# Fitting a nanobody to a YbaB/EbfC protein

How can a binder grip a site made of a strand, a loop and a helix, where charged, polar and oily groups lie side by side? Each polar group it covers gives up water and needs a new partner. Here the site belongs to a YbaB/EbfC DNA-binding family protein from Mycobacteriaceae.

Target: MTGLADRVVARIARQRDLLHSLNEHCDAIRVRATTRNRAVSVEVDAMGGLTDLTLGSAATQLSPNDLSELIVNIGQTAAKAALSRRDQLVAQFRAEFDQLRADPSDEPHGNPT

Starting nanobody: QVQLVESGGGLVQAGGSLRLSCAASRRISDNYAMAWFRQAPGKEREFVAKILLANGRTTYGDSVKGRFTISRDNAEYLVYLQMDSLKPEDTAVYYCAALLLIYVDGDPDGRDYWGQGTQVTVSS

Co-folded model of the target and the binder:
């Protein structure tokens, strides 16, 4: 009975560690997007927050309104890509997390739900 | 893969009007501009008009300003070129294109798409 309780606690600890690893990988996401003519390049984090903005020489040929709209559009593009990469990490995590739940070494005669 | 199909070309008298349509086989992302180009025999391909899918802003070639209008419908699958006050010099094959404007690092799928073209002939 003590061995069973220790096995359950160990499994929960591994699941917690996997969740922490997912969070660290998601927090490390950085996405850069750049216009074809390199007038604007932006980098965003996993939450879509702007972490870098670079303006090239082609940006000087845009009106302030056009440049502003372009920055917003490219920032949104980068943020969509960051979300997509986060979704891919979550999908990989779910598969690994489900494998930990199904690991028979943690469960003497049955699977947890 | 996106396929672009132009329609609406034909023969028209000088001073007349035509409307070209460009149909896409699937939704085209806001990273693109939709554009019209034209090519007359023995000449290089010429930019006609473009529309930014992100904000709807339009740009025109100098030879067509004030006579041609590019637009899109709400479905984002159709782009139009309204051609008014047509001249014999407008005679050409007109091509629809989807031009990728924004690259995302690590994204393998950035390419331009071109239609097969539609003939416009303006008789004097």
């Amino acid at each position: 009975m003590t061995g069973l309780a220790d096995r359950v606690v160990a499994r929960i600890a591994r699941q917690r560690d996997l969740l922490h690893s997912l969070n660290e990988h998601c927090d490390a996401i950085r996405v850069r997007a750049t216009t074809r003519n390199r007038a604007v390049s932006v980098e965003v984090d996993a939450m879509g927050g702007l972490t870098d903005l670079t303006l090239g020489s082609a940006a000087t040929q845009l009106s302030p309104n056009d440049l502003s709209e372009l920055i917003v559009n490219i920032g949104q593009t980068a943020a969509k890509a960051a979300l997509s990469r986060r979704d891919q990490l979550v999908a990989q995590f779910r598969a690994e997390f489900d494998q930990l739940r199904a690991d028979p070494s943690d469960e003497p005669h049955g699977n947890p739900t | 893969q996106v396929q672009l199909v132009e329609s609406g070309g034909g023969l028209v008298q000088a001073g007349g009007s035509l409307r070209l349509s460009c149909a896409a086989s699937r939704r085209i992302s806001d990273n693109y501009a939709m554009a019209w180009f034209r090519q007359a025999p023995g000449k290089e391909r010429e930019f006609v008009a473009k529309i930014l899918l992100a904000n709807g802003r339009t740009t025109y070639g100098d030879s067509v300003k004030g006579r041609f209008t590019i637009s899109r419908d709400n479905a984002e699958y159709l782009v139009y070129l309204q051609m008014d006050s047509l001249k014999p010099e407008d005679t050409a094959v007109y091509y629809c294109a989807a031009l990728l404007l924004i690259y995302v690092d690590g994204d393998p799928d950035g390419r331009d798409y071109w239609g097969q073209g539609t003939q416009v002939t303006v008789s004097s």

All structures are computed, and each outcome comes from comparing predicted interfaces, not from measurement. Numbering is sequential along each chain, without an antibody scheme. Every candidate makes replacements in the best design so far, and residues are the binder's unless assigned to the target.

## CDR2 and the approach to CDR3

Asn55 hydrogen-bonds to target Glu69, and Arg57 forms salt bridges with target Asp66 and Glu69. Leu99 grazes target Arg36, to which Leu100's backbone hydrogen-bonds. Does N55G+R57G+L99Y+L100F improve binding?

Result: No, predicted binding stays about the same. The glycines lose those polar links, while Tyr99 rests against target Arg36 and Ala54's backbone bonds to target Asn73. Gains may offset losses, and the starting design stays.

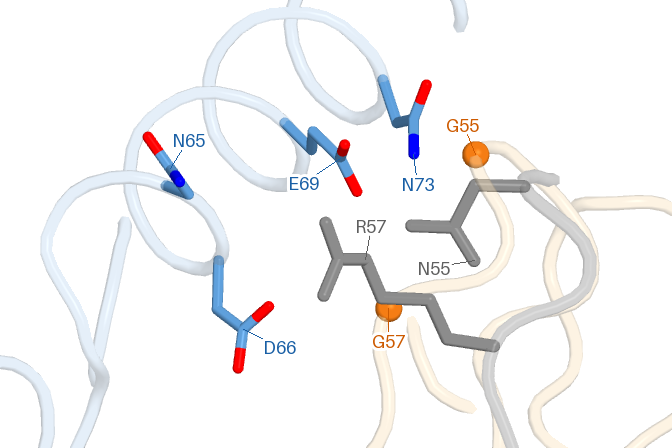
R57G and N55G near target Asp66 and Glu69, with old side chains gray, new ones orange and target residues blue. These views use one predicted model apiece and draw its polar contacts as dashes; the text goes by what most predictions agree on, which may be fewer bonds.

Leu100 holds target Arg36 through its backbone. Will the target be bound less tightly after L100P?

Result: Yes, less tightly in the model. That bond survives and Leu99 and Tyr103 gain contacts with target Arg36, but Arg57 loses target Asp66 and Asp105 stops packing against target Arg32. Proline's rigid ring may shift the loop.

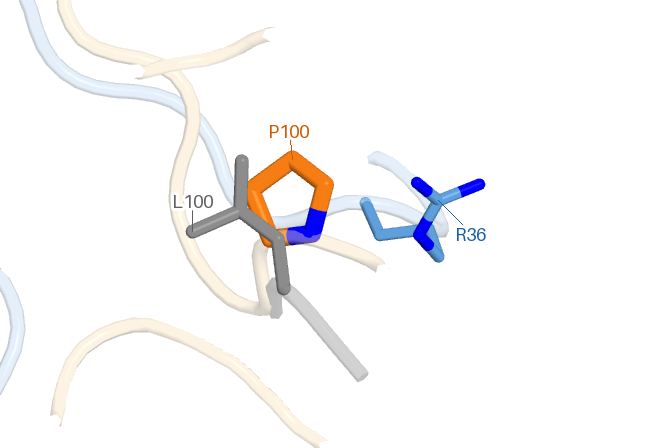
L100P beside target Arg36.

## Along the target's strand

Val104 lies between the target's strand and helix, brushing its Val31, Ala33 and Ala81, among others. Does V104E gain or lose affinity?

Result: It loses a great deal of predicted affinity, and no reliable pose emerges. A carboxylate probably fares badly among these nonpolar neighbours.

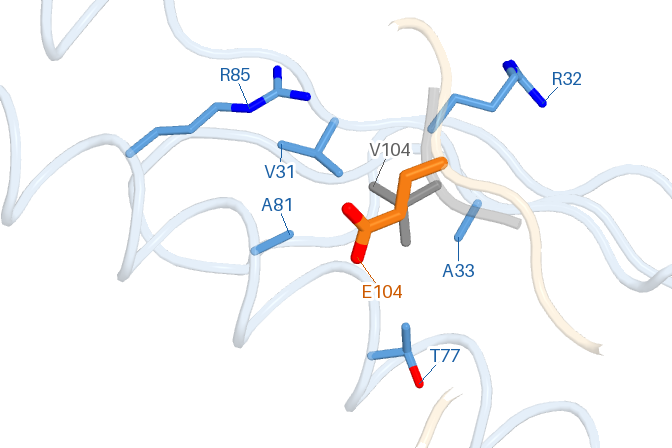
V104E among target Val31, Ala33, Thr77 and Ala81.

Ile102 lies against target Ile74 and Thr77, while Tyr103 pairs backbones with target Thr34 and leans on target Arg36. Arg57 has its salt bridges, and Asp107 skims target Arg85. How does R57M+I102G+Y103I+D107N affect the bound state?

Result: The modelled bound state is greatly destabilised, and its geometry is uncertain. Lost packing at 102 and 103 is a plausible cause, though no replacement is isolated.

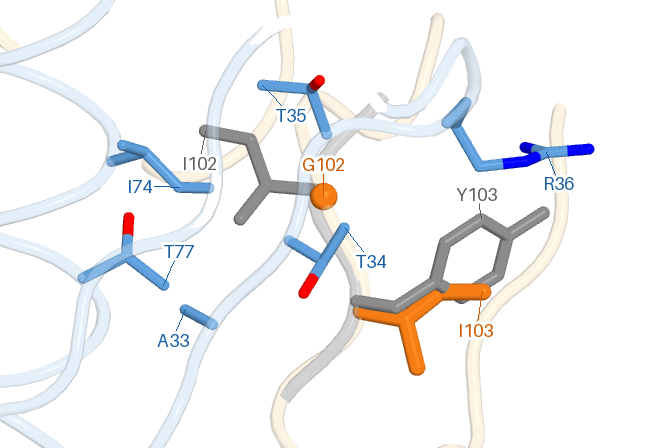
Y103I and I102G near target Thr34, Arg36, Ile74 and Thr77.

Beyond Tyr103 and Val104 on the strand, Asp105's backbone bonds to target Arg32 and Arg85, and Asp112 forms a salt bridge with target Arg36. Is Y103D+V104F+D105Q+D112E harmful or helpful?

Result: Very harmful, by prediction, with no trustworthy pose. Phenylalanine might crowd valine's space and aspartate forfeit tyrosine's packing, but the effects cannot be separated.

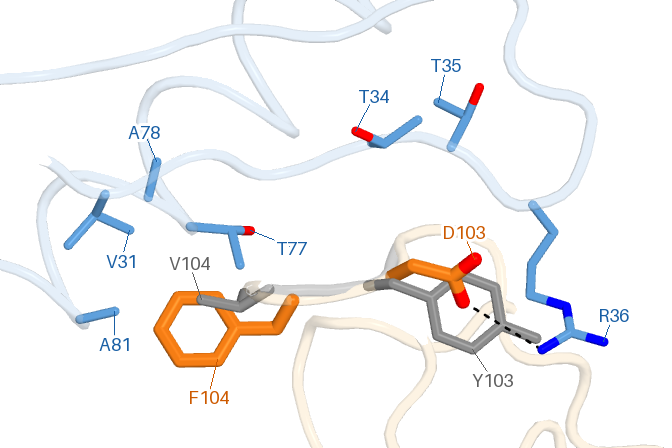
V104F and Y103D near target Val31, Thr34, Arg36 and Ala81.

## The charge pairs

Arg57 reaches both Asp66 and Glu69 of the target. True or false: the R57K candidate binds less tightly than the best design so far?

Result: False; predicted binding is roughly equal, and arginine stays. Lysine keeps only the bridge to target Asp66, suggesting that the other adds little.

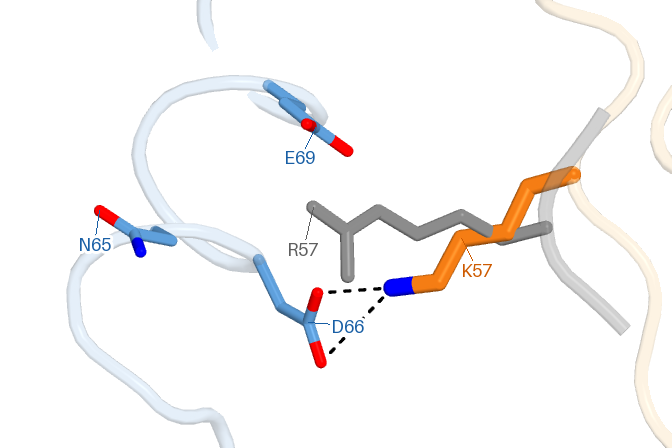
R57K beside target Asn65, Asp66 and Glu69.

Asp112 pairs with target Arg36. Does D112E, which lengthens the side chain, improve binding?

Result: No, it is predicted to bind worse. Glutamate still makes the salt bridge, so the contacts leave this unexplained; its extra flexibility may carry a cost.

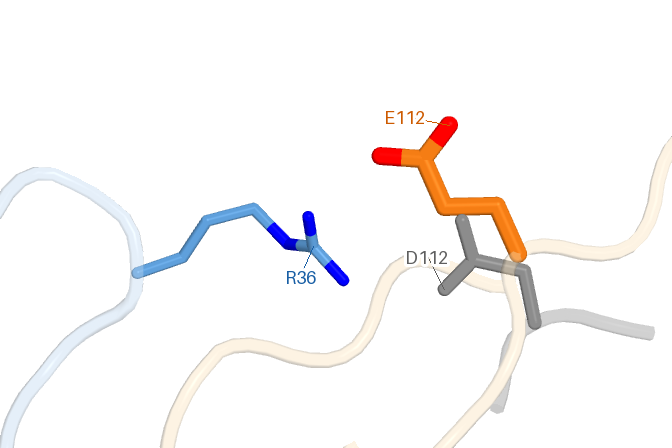
D112E beside target Arg36.

D112S trades that same charged partner of target Arg36 for a small hydroxyl side chain. Will the target be held less tightly?

Result: Yes, the computed grip weakens. Ser112 makes no lasting contact, and Tyr103's new contacts with target Thr34 and Arg38 apparently cannot replace the bridge.

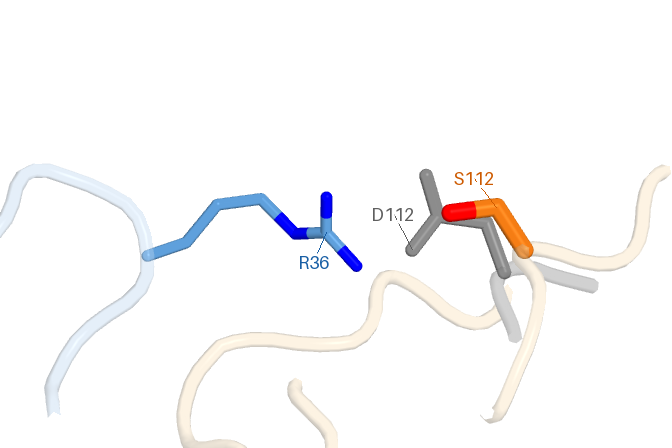
D112S beside target Arg36.

## CDR3 and its flanks

Leu101 and Tyr103 pair backbones with target Arg36 and Thr34. Val104 brushes the strand, and Leu53 has no regular partner. Does L53W+L101E+Y103I+V104P gain or lose affinity?

Result: Predicted affinity falls sharply, leaving no dependable pose. Proline may distort the strand pairing, although the other replacements could contribute.

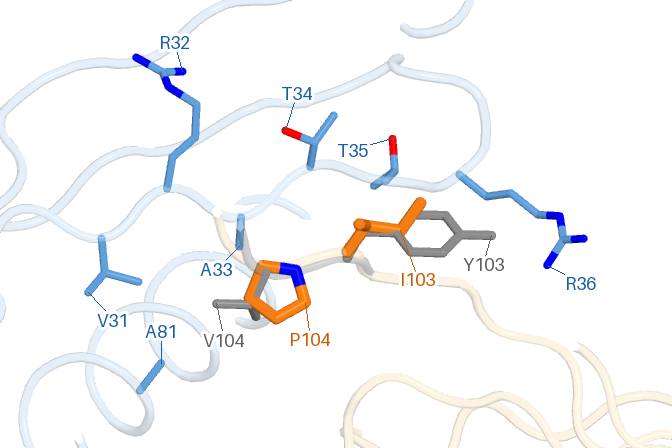
Y103I and V104P along target Val31 to Arg36, with Ala81.

The backbones of Leu100 and Leu101 hold target Arg36, while Val104 and Asp105 lie by target Arg32. What does L100W+L101D+V104E+D105T do to the bound state?

Result: It is severely destabilised in the model, and the binder cannot be placed with confidence. V104E, very damaging alone, could be enough to explain this.

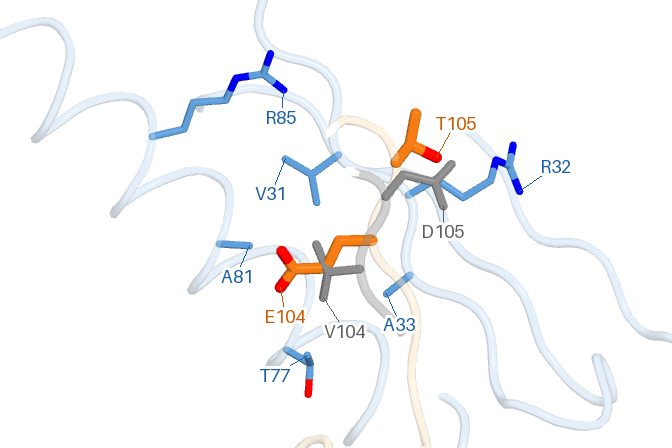
V104E and D105T near target Val31, Arg32, Ala81 and Arg85.

Leu100 and Asp112 engage target Arg36, Ile102 meets the target's helix, and Asp105 holds its Arg32 and Arg85. Does L100G+I102K+D105G+D112Q help or harm the complex?

Result: It is predicted to do great harm, and no pose is convincing. The glycines may loosen the loop while glutamine removes a useful charge, but blame cannot be apportioned.

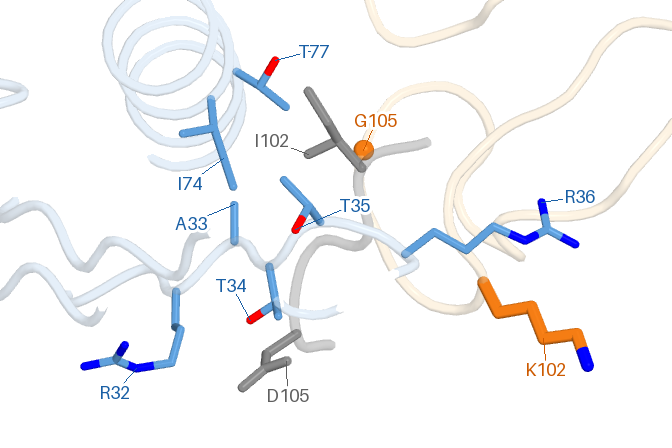
I102K and D105G, laid onto the earlier design's pose, near target Arg32, Ile74 and Thr77.

L100Y puts an aromatic ring where leucine's backbone bonds to target Arg36. True or false: this candidate binds less tightly?

Result: True, predicted binding weakens. The backbone bond persists and Asp30 gains a salt bridge to target Lys80, so the contacts do not explain the decline.

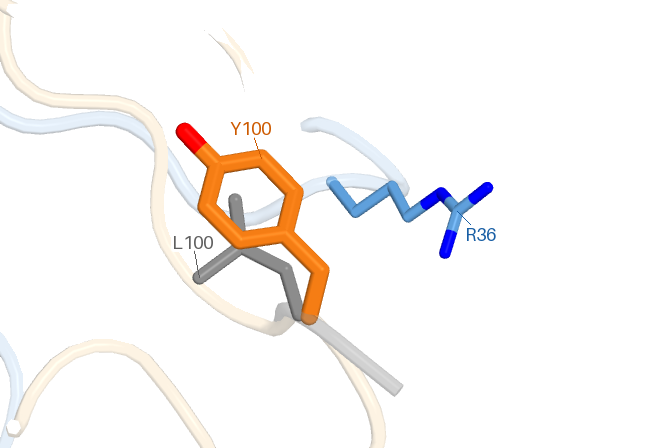
L100Y beside target Arg36.

Ala54 grazes target Asn73, Leu100 and Tyr103 meet target Arg36, and Gly110 has no steady partner. Does A54R+L100P+Y103M+G110A improve binding?

Result: No, computed binding is about the same, so the starting design remains. Arg54 hydrogen-bonds to and lies against target Asn73. Met103 keeps the backbone pairing but loses packing against target Arg36, which Leu99 gains. Something here seems to compensate for L100P, possibly Arg54.

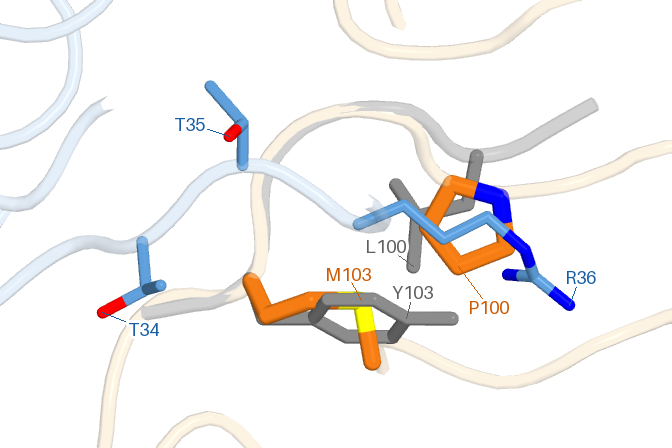
Y103M and L100P near target Thr34, Thr35 and Arg36.

Gly106 only just reaches target Arg85. Will the target be bound less tightly after G106M?

Result: Yes, weaker binding is expected. Methionine finds no stable contact, and Asp105 loses its backbone bond to target Arg85 while gaining a bond to the backbone of target Arg32. Glycine may permit a turn that methionine resists.

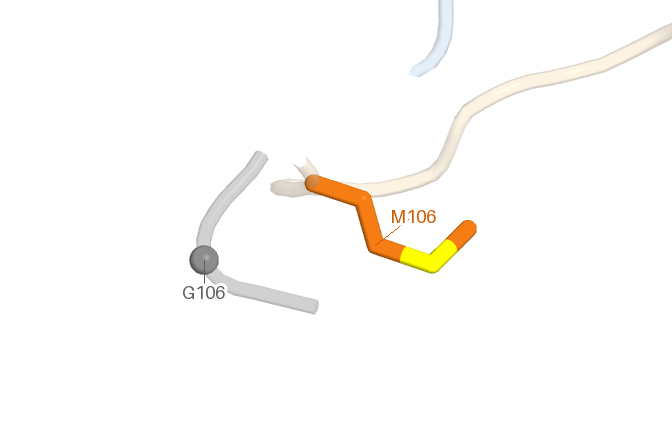
G106M, with the old binder laid onto the new pose and no target residue close enough to draw.

## Between the target's helix and loop

Ile102 presses its hydrocarbon side chain against target Ile74 and Thr77. Does I102N gain or lose affinity?

Result: It gains predicted affinity and becomes the best design so far. Asn102 keeps that packing and adds hydrogen bonds to target Asn73 and Thr77, so its amide probably suits this partly polar helix face. Elsewhere, Asp30 pairs with target Lys80, Leu52 meets target Glu69, and Tyr103 hydrogen-bonds to target Arg36.

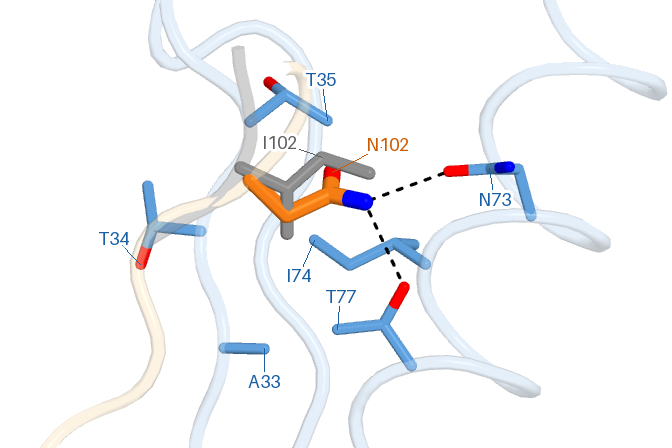
I102N among target Thr34, Asn73, Ile74 and Thr77.

With Asn102 carried forward, Leu101 still pairs backbones with target Arg36. How does L101S affect the bound state?

Result: The modelled bound state is destabilised. Serine keeps the pairing, but Asn102's bond to target Asn73 disappears, as do the new Leu52 and Tyr103 contacts. Leucine may help position its neighbours.

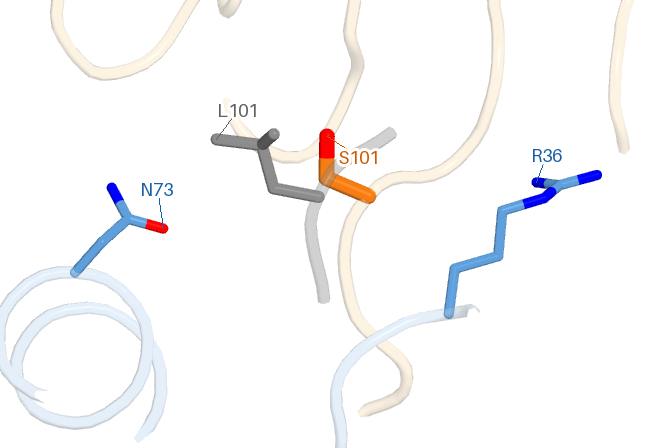
L101S near target Arg36 and Asn73.

In the I102N design, Leu52 touches target Glu69, Leu100 and Tyr103 bond to target Arg36, and Gly110 lacks a regular partner. Is L52N+L100V+Y103F+G110A harmful or helpful?

Result: Helpful, by prediction, and all four replacements are kept. Val100 and Phe103 retain their backbone bonds, and Phe103 still leans on target Arg36, without tyrosine's hydrogen bond. Asn52 has no lasting contact, and Asp107 loses a salt bridge to target Arg85. These contacts do not explain the gain, and no single replacement can claim it.

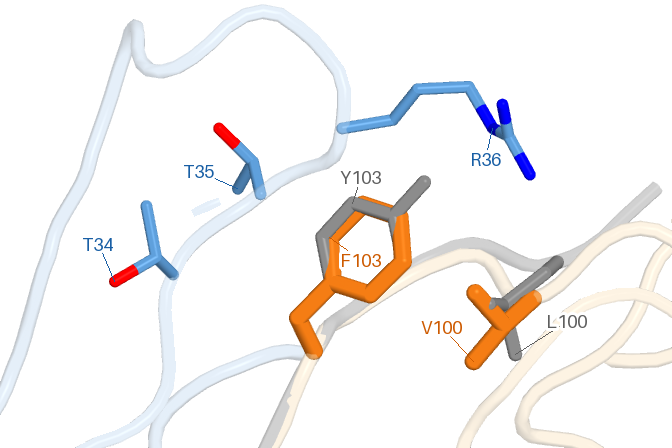
Y103F and L100V near target Thr34, Thr35 and Arg36.

## The whole interface

The best design overall carries L52N+L100V+I102N+Y103F+G110A. Its interface is confidently modelled, and it is predicted to bind better than the start.

Final sequence: QVQLVESGGGLVQAGGSLRLSCAASRRISDNYAMAWFRQAPGKEREFVAKINLANGRTTYGDSVKGRFTISRDNAEYLVYLQMDSLKPEDTAVYYCAALVLNFVDGDPDARDYWGQGTQVTVSS

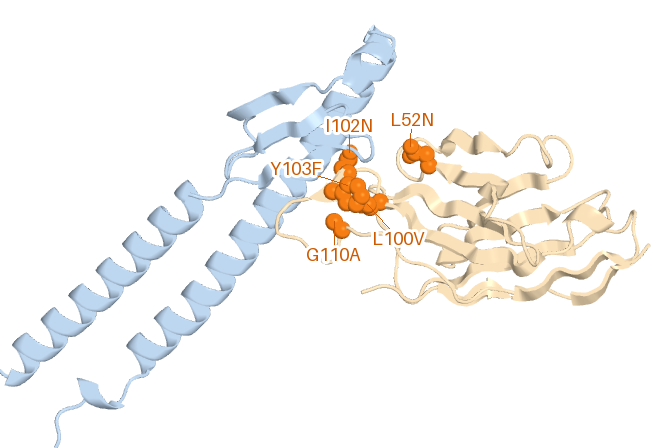
The final complex, target pale blue and binder pale orange, with side chains that differ from the start as orange spheres.

The predictions favor a CDR3 whose backbone at 101, 103 and 105 pairs with target Arg36, Thr34 and Arg32. They favor asparagine at 102 for target Asn73 and Thr77, aspartate at 112 for target Arg36, leucine over serine at 101, and glycine over methionine at 106. The best design also has compact valines at 100 and 104, an aromatic ring at 103, and Asp30 paired with target Lys80. The CDR2 salt bridges appear more negotiable.

The predictions argue against a negative charge at 104, proline or tyrosine alone at 100, and several drastic replacements at once along the paired strand.